# Reading a nanobody interface with a Cof subfamily protein

The target is a Cof subfamily protein (haloacid dehalogenase superfamily) from Selenomonadaceae.

Target sequence: MLFKIVFSDIDGTLLNSQHELLPSTLKAIHRLREKNILFVPISARMPKAIVPILKELAVKAPIISYNGALILSAENEQLFSQKPAEQNCLSILKDIRTQWPQIVINYYCADDWYVEDLSDRLVKEEAAITGVTPLEASFQVLLNSGKLPHKLLCMCPPAICQQMEDVLTPCYPDFNIIRSSPTLLEIIDKSVSKAHAVKKFMELYNIPASQAIAFGDNYNDLDMLSTVGMGIAMGNAPLKVKTAAAQITSSNDADGIYNALRAIKLL

Starting nanobody, numbered sequentially along its chain: QVQLQESGGGLVQAGGSLRLSCAASGSSIEDAIAGWYRQAPGKQREFVAISSSLGNYYAGSVKGRFTISRDNAKNTVYLQMNSLEPEDTAVYYCNVLADDGDYWGQGTQVTVSA

Modelled complex:
Amino acid sequence: MLFKIVFSDIDGTLLNSQHELLPSTLKAIHRLREKNILFVPISARMPKAIVPILKELAVKAPIISYNGALILSAENEQLFSQKPAEQNCLSILKDIRTQWPQIVINYYCADDWYVEDLSDRLVKEEAAITGVTPLEASFQVLLNSGKLPHKLLCMCPPAICQQMEDVLTPCYPDFNIIRSSPTLLEIIDKSVSKAHAVKKFMELYNIPASQAIAFGDNYNDLDMLSTVGMGIAMGNAPLKVKTAAAQITSSNDADGIYNALRAIKLL
Amino acid sequence: QVQLQESGGGLVQAGGSLRLSCAASGSSIEDAIAGWYRQAPGKQREFVAISSSLGNYYAGSVKGRFTISRDNAKNTVYLQMNSLEPEDTAVYYCNVLADDGDYWGQGTQVTVSA
Repeated sequence: MLFKIVFSDIDGTLLNSQHELLPSTLKAIHRLREKNILFVPISARMPKAIVPILKELAVKAPIISYNGALILSAENEQLFSQKPAEQNCLSILKDIRTQWPQIVINYYCADDWYVEDLSDRLVKEEAAITGVTPLEASFQVLLNSGKLPHKLLCMCPPAICQQMEDVLTPCYPDFNIIRSSPTLLEIIDKSVSKAHAVKKFMELYNIPASQAIAFGDNYNDLDMLSTVGMGIAMGNAPLKVKTAAAQITSSNDADGIYNALRAIKLL
Repeated sequence: QVQLQESGGGLVQAGGSLRLSCAASGSSIEDAIAGWYRQAPGKQREFVAISSSLGNYYAGSVKGRFTISRDNAKNTVYLQMNSLEPEDTAVYYCNVLADDGDYWGQGTQVTVSA
């Protein structure tokens, strides 16, 4: 048996441009599981936002959440957790509240989503979209109790989001501070990356990189695609990602995962 | 090599039922993933149901109304369609993913009148 594990990004990779699972993708994942090949989704999402996709696939699988900050087994056991130091969290939260007091901050710890004001329109909208119910809490109380965040997410107008990124990034080198959209600023521990997470997962399961496949479609997948023995770029990926990958497949709208796995005779 | 022949399509009034059959020949489908797909006029082929060793899975639009099953001894896949709606009108295709290939039938027409 040549391969034992398949890692896949979710948005733009596992899901098509309509945010749906193609029938070919579902068929491929079922076949992998019948052949005892592990399937592991990797995502910026919290675990509760990944689980519906696994239910649609009708599979139980390990999850790499928050772009690698949290790894859960198929039995929902925590295999790895990386959170920023408490002092760093205290400092950046105080700074944000001082400089941008009206910004909505979302505080993610394990499988819980905390906000300080449940009545906020943006919070209600996010809850409706994700189907996840937030909990109201003081972030100071959470930090004092040792519930440090895997991710902070700021929801802000585009000009403010850009300003926050520009101001905070040089001041907080122990965080990765990244705009994931014009209105969303994500803050996670600096050591977190998809490459580190897949390497950690492979170490935990005693699987050499030569027996691992990964699918990705964007710049933040490059390190993961280089870490595994068979990094495969989706057809919808930028040229730089395609040229750095070991193989290129068709797009997420054109059976890309299925076509790649058939081409290497894994299905 | 697997060859697939669908049967059981036809015309039915809304609220009615049909059972589609897909007889496979050439190789056993016991270890294969079997499924049903459909294509309505002017639309792309869409997923209806899959049966695998992990269980059965259905498109949201048919869940609760359609049931996929198979009889490995007869090398046959079935789709029981209940509470049919005019929107279910389509050509229905059987699909089998086996170790040696991904096989499709010719299709059978299902027409649901108002």

All structures and outcomes here come from computation rather than experiment.

## Round 1

In the binder's CDR2, Ser52 hydrogen-bonds to target His30, Leu54 rests against target His30 and Arg33, and Tyr57 contacts target Leu26 and Glu56. Is p.Ser52Leu + p.Leu54Gln + p.Tyr57His expected to hurt binding?

Prediction: Yes, badly, and the starting design remains the parent. No reliable complex emerges. Leucine cannot make serine's hydrogen bond, which may contribute, but any of the changes could be responsible.

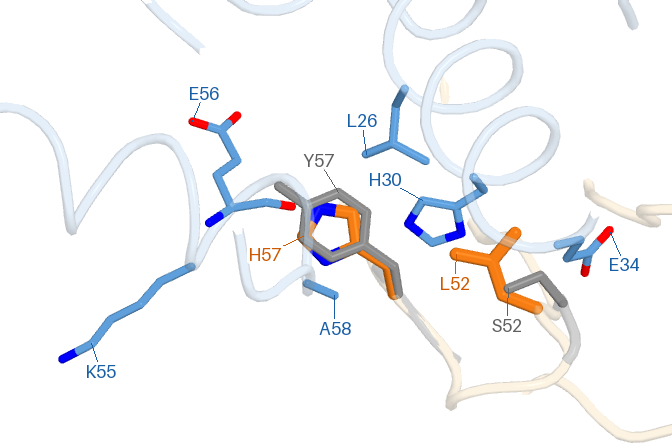
Changes p.Tyr57His + p.Ser52Leu overlaid on the parent's pose near target Leu26, His30 and Glu56, with old side chains gray, new ones orange and target residues blue. Here and below, any dashes link polar atoms that lie close in one sampled model; only those that persist from model to model count as bonds in the text.

## Round 2

Binder Ser53 and Tyr57 hydrogen-bond to target Glu34 and Glu56, respectively. Binder Asp102 forms a salt bridge with target Lys27 and a hydrogen bond with target Tyr258. How should p.Ser53Leu + p.Tyr57Thr + p.Asp102Val rank against the parent?

Prediction: Far below it. The binder cannot be placed with confidence, perhaps because leucine and valine offer nonpolar side chains to charged partners.

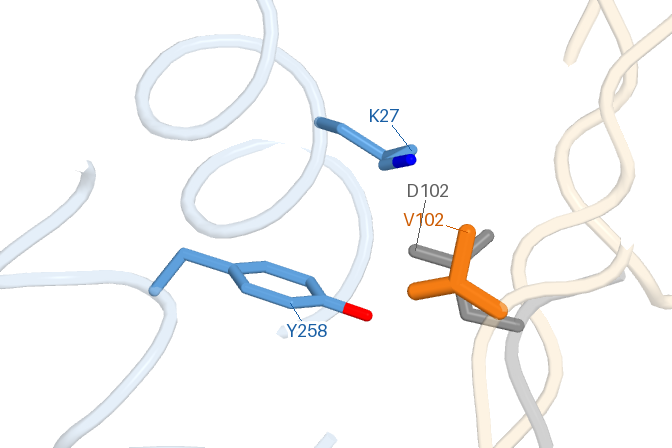
The p.Asp102Val change overlaid on the parent's pose beside target Lys27 and Tyr258.

## Round 3

Binder Leu54 lies against target His30 and Arg33, binder Tyr57 meets target Leu26 and Glu56, and binder Ala98 grazes target Arg31 and Arg262. Does p.Leu54Val + p.Tyr57Ser + p.Ala98Asn make a weaker predicted binder?

Prediction: No, a stronger one, which becomes the parent. Binder Val54 keeps leucine's partners and adds target Glu34. Binder Ser57 still touches target Leu26 and hydrogen-bonds to the backbone of target Glu56, while binder Asn98 stays peripheral. Smaller side chains may help CDR2 settle, though no single change can take the credit.

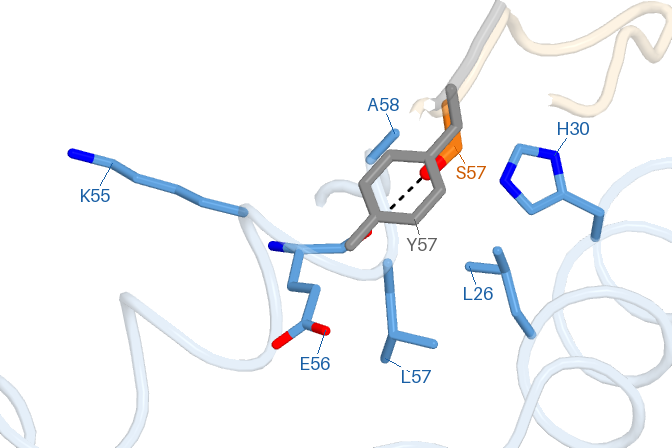
The p.Tyr57Ser change with target Leu26, His30 and Glu56.

## Round 4

Binder Ile33, in CDR1, sits against target His30, Arg31 and Glu34. Binder Ile50 touches target Leu26 and His30, and binder Ser52 hydrogen-bonds to that histidine. Is p.Ile33Tyr + p.Ile50Leu + p.Ser52Arg expected to hurt binding?

Prediction: Yes, severely, so the parent stays. There is no dependable pose to inspect, but tyrosine and arginine may be too bulky this close to the target helix.

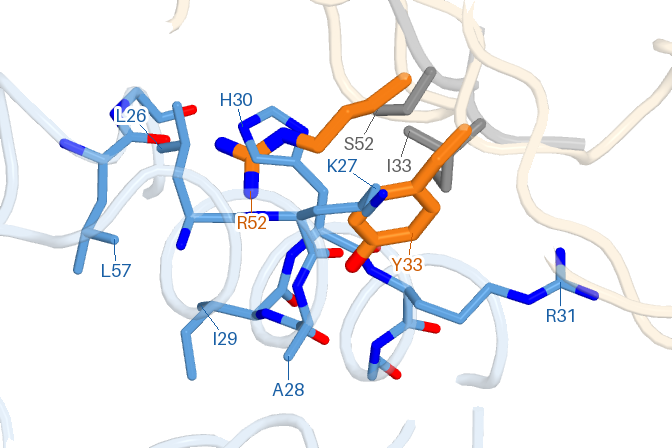
Changes p.Ile33Tyr + p.Ser52Arg overlaid on the parent's pose near target Lys27, His30 and Arg31.

## Round 5

Binder Asn95 hydrogen-bonds to target Lys27. Binder Asn56 only brushes target Ala58, as binder Asn98 does target Arg31, Arg262 and Leu267. Where should p.Asn56Ala + p.Asn95Gln + p.Asn98Asp rank?

Prediction: Below the parent, which is kept. All three new residues make only glancing contacts. Binder Ser57 gains a hydrogen bond to target His30, but binder Ser53 loses one to target Glu34, and binder Tyr37 leaves target Pro23. The longer Gln95 no longer bonds to target Lys27, plausibly part of the cost.

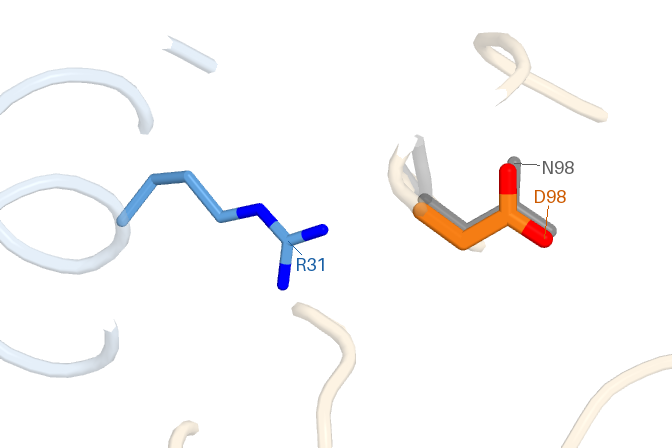
The p.Asn98Asp change beside target Arg31.

## Round 6

Binder Ile33 and Ile50 lie along the target helix from Leu26 to Glu34, and binder Asp99 forms salt bridges with target Arg31 and Lys35. Does p.Ile33Trp + p.Ile50Tyr + p.Asp99Tyr weaken modelled binding?

Prediction: Yes, greatly, and the parent stands. No convincing arrangement is found. The aromatic rings may crowd the helix, and tyrosine lacks the charge that complements its basic residues.

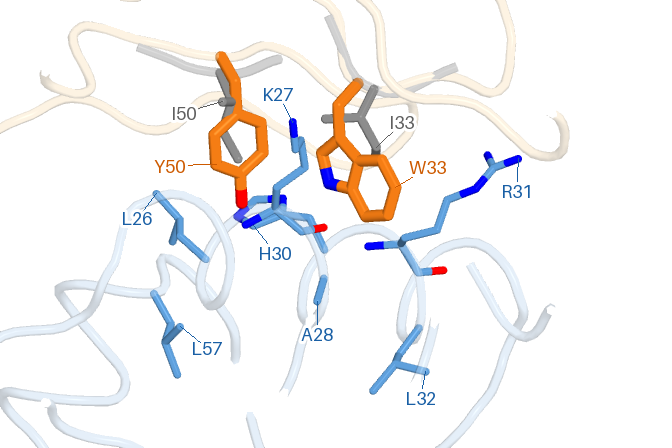
Changes p.Ile33Trp + p.Ile50Tyr overlaid on the parent's pose near target Leu26, His30 and Arg31.

## Round 7

Binder Ser52 hydrogen-bonds to target His30 and nestles against it and target Glu34. Is p.Ser52Thr expected to hurt binding?

Prediction: No, it helps, giving a new parent. Thr52 only skims those two residues. Binder Ile33, Phe47 and Ile50 also lose their packing with target Glu34, Pro23 and Leu26, respectively. The contacts do not explain this gain.

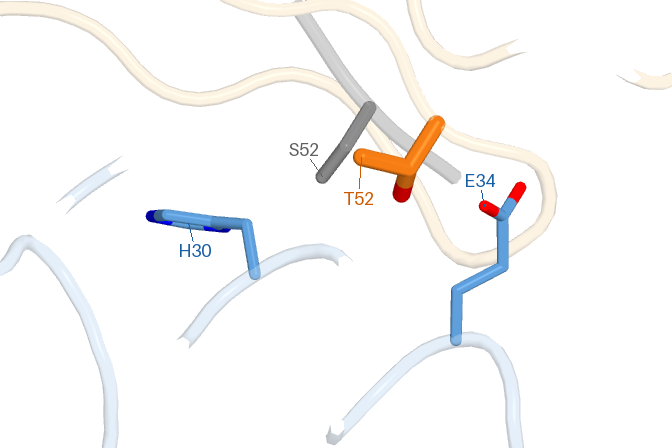
The p.Ser52Thr change with target His30 and Glu34.

## Round 8

Binder Asn56, in CDR2, now has no consistent partner on the target. How should p.Asn56Thr rank against the parent?

Prediction: Far below it, so the change is dropped. Thr56 has no consistent partner either, leaving the loss unexplained by contacts. Its branched side chain might alter the loop's shape in this particular parent.

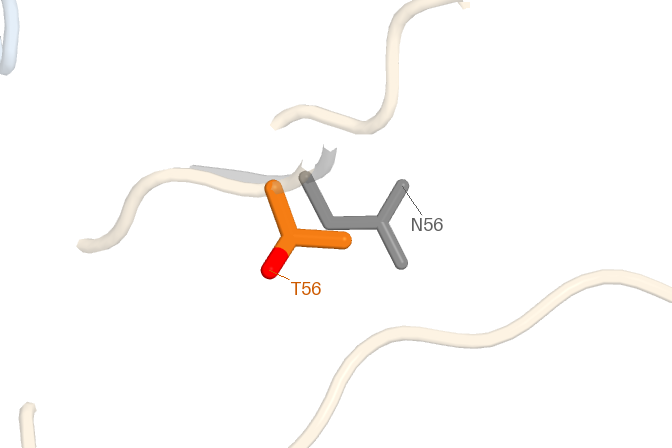
The p.Asn56Thr change, with no target residue near enough to draw.

## Round 9

Binder Tyr58 grazes target Ala58. In CDR3, Leu97 rests on target Lys27 and Arg31, while Asp99 pairs with target Arg31 and Lys35. Does p.Tyr58Phe + p.Leu97Phe + p.Asp99Thr make a weaker predicted binder?

Prediction: Yes, much weaker, and the parent is retained. The binding geometry is uncertain. Neutral threonine cannot form salt bridges, and a rigid ring may fit the lysine and arginine stems less well than leucine does.

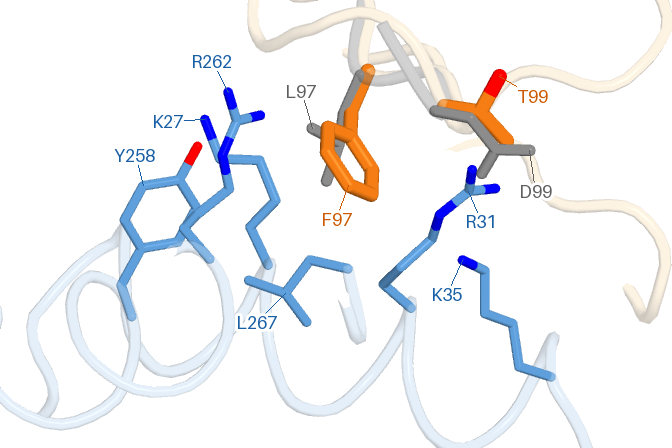
Changes p.Leu97Phe + p.Asp99Thr overlaid on the parent's pose near target Lys27, Arg31 and Lys35.

## Round 10

In this parent, binder Ser57 lightly touches target His30 and Ala58. Is p.Ser57Met expected to hurt binding?

Prediction: Yes, sharply, so serine stays. No trustworthy pose results. Size alone is an incomplete explanation, since tyrosine fits here in the starting design. Serine and tyrosine both offer a hydroxyl, and its absence may matter.

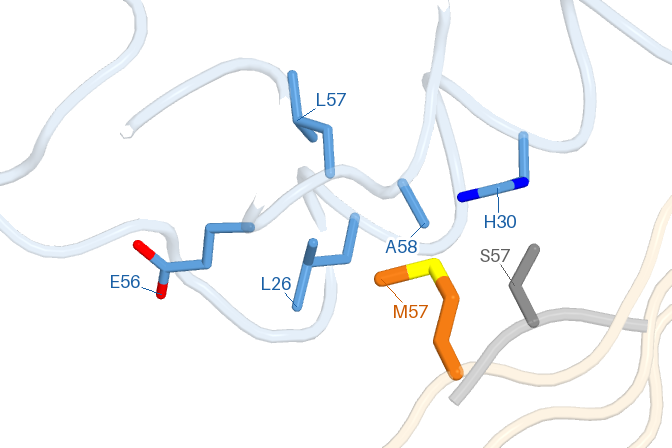
The p.Ser57Met change with target Leu26, His30, Glu56 and Ala58.

## Round 11

Binder Ala32 brushes target Arg31, binder Ile33 presses against it, and binder Asn95 hydrogen-bonds to target Lys27. Where should p.Ala32Leu + p.Ile33Phe + p.Asn95Leu rank?

Prediction: Far below the parent, which carries on. The complex cannot be modelled reliably. Extra bulk in CDR1 and the loss of a polar partner for target Lys27 are both possible causes.

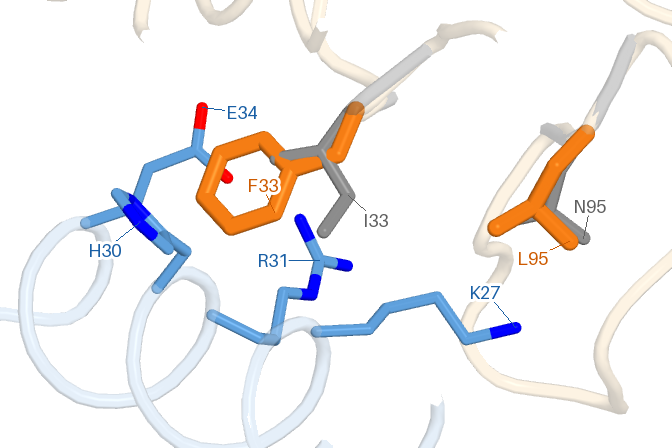
Changes p.Ile33Phe + p.Asn95Leu overlaid on the parent's pose near target Lys27, His30 and Arg31.

## Round 12

Binder Tyr58 still skims target Ala58, binder Leu97 covers target Lys27 and Arg31, and binder Asp99 bridges to target Arg31 and Lys35. Does p.Tyr58Asn + p.Leu97Phe + p.Asp99Val weaken modelled binding?

Prediction: Yes, by a wide margin, leaving the parent in place. Again no clear pose emerges. As in round 9, Phe97 arrives together with the loss of Asp99 and Tyr58, so their effects cannot be separated.

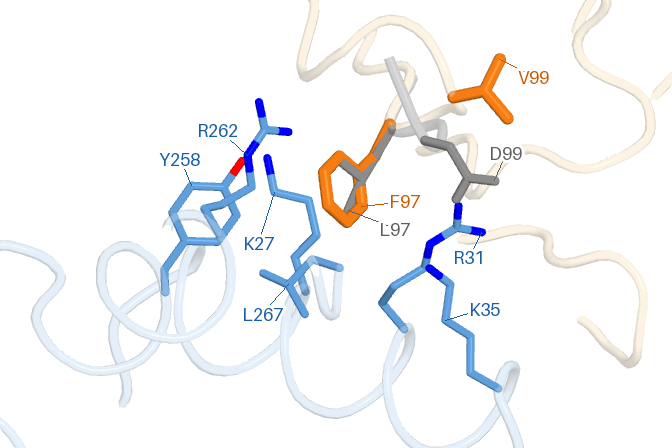
Changes p.Leu97Phe + p.Asp99Val overlaid on the parent's pose near target Lys27, Arg31 and Lys35.

## Round 13

Binder Ile33 leans on target Arg31, binder Thr52 grazes target His30 and Glu34, and binder Asn56 lacks a regular partner. Is p.Ile33Val + p.Thr52Ser + p.Asn56Thr expected to hurt binding?

Prediction: No, it helps, and this variant becomes the parent. Binder Val33 meets target His30 and Arg31, the restored Ser52 hydrogen-bonds to that histidine, and binder Thr56 brushes target His30 and Ala58. Binder Phe47 regains target Pro23 as binder Tyr37 loses it, and binder Ile50 settles on target Leu26 and Lys27.

Smaller residues at binder positions 33 and 52 may seat the helix better. The p.Asn56Thr change is very costly alone in round 8, so its effect may depend on its neighbours.

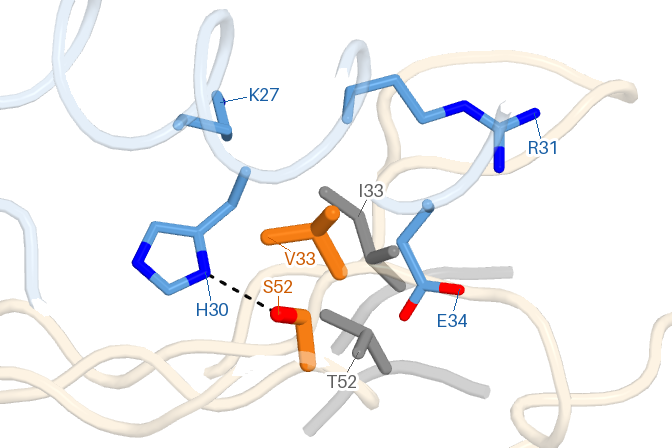
Changes p.Ile33Val + p.Thr52Ser with target Lys27, His30, Arg31 and Glu34.

## Round 14

Binder Asp31 makes a backbone hydrogen bond to target Arg31, binder Ile50 contacts target Leu26 and Lys27, and binder Asp102 engages target Lys27 and Tyr258. How should p.Asp31Tyr + p.Ile50Gln + p.Asp102Gln rank?

Prediction: Far below the parent, so these changes are discarded. The binder finds no well-defined placement. Glutamine may be too polar to replace Ile50, and it lacks the charge of Asp102.

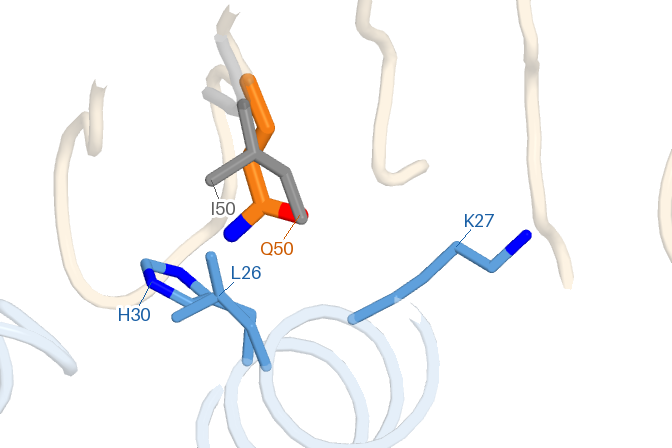
The p.Ile50Gln change overlaid on the parent's pose near target Leu26, Lys27 and His30.

## Round 15

Binder Ile50 rests on target Leu26 and Lys27. Binder Ser57 hydrogen-bonds to the backbone of target Glu56, and binder Asn95 to target Lys27. Does p.Ile50Gly + p.Ser57Lys + p.Asn95Trp make a weaker predicted binder?

Prediction: Yes, far weaker, and the parent holds. No reliable contacts can be read. Glycine presumably gives up hydrophobic packing, while lysine and tryptophan may fit poorly where short polar groups make hydrogen bonds.

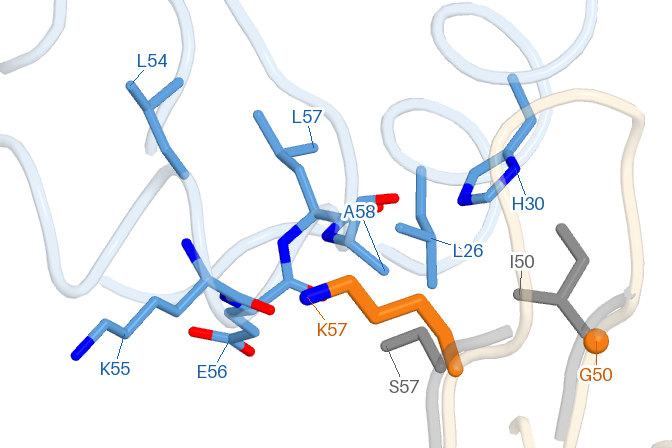
Changes p.Ser57Lys + p.Ile50Gly overlaid on the parent's pose near target Leu26, His30 and Glu56.

## What the predictions favor

The best design comes from round 13 and is predicted to bind far better than the start. It carries p.Ile33Val + p.Leu54Val + p.Asn56Thr + p.Tyr57Ser + p.Ala98Asn.

Final sequence: QVQLQESGGGLVQAGGSLRLSCAASGSSIEDAVAGWYRQAPGKQREFVAISSSVGTSYAGSVKGRFTISRDNAKNTVYLQMNSLEPEDTAVYYCNVLNDDGDYWGQGTQVTVSA

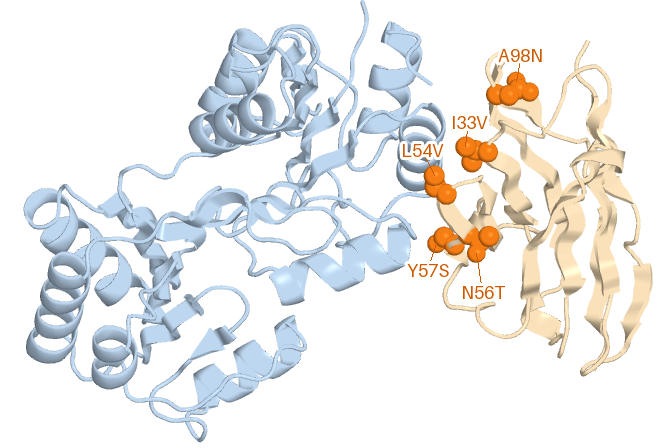
The final complex, with the target pale blue, the binder pale orange and side chains that differ from the start as orange spheres.

The modelled interface centres on the target's helical stretch from Pro23 to Lys35. The predictions favor hydrophobic cover along it: binder Phe47 and Ile50 around target Pro23 and Leu26, Leu97 on target Lys27 and Arg31, and compact Val33 and Val54 beside target His30.

They also favor short polar partners. Binder Ser52, Ser53 and Ser57 hydrogen-bond to target His30, Glu34 and the Glu56 backbone, though threonine also does well at position 52. Binder Asn95 and Asp102 hold target Lys27, Asp102 also reaches target Tyr258, and Asp99 pairs with target Arg31.

The predictions disfavor methionine at binder position 57 and make Thr56 look dependent on context. Less certainly, because these changes only appear in combinations, they argue against aromatic rings at binder positions 33 and 97, large residues at 52, replacing Ile50 or Asn95, and removing the negative charges at 99 and 102.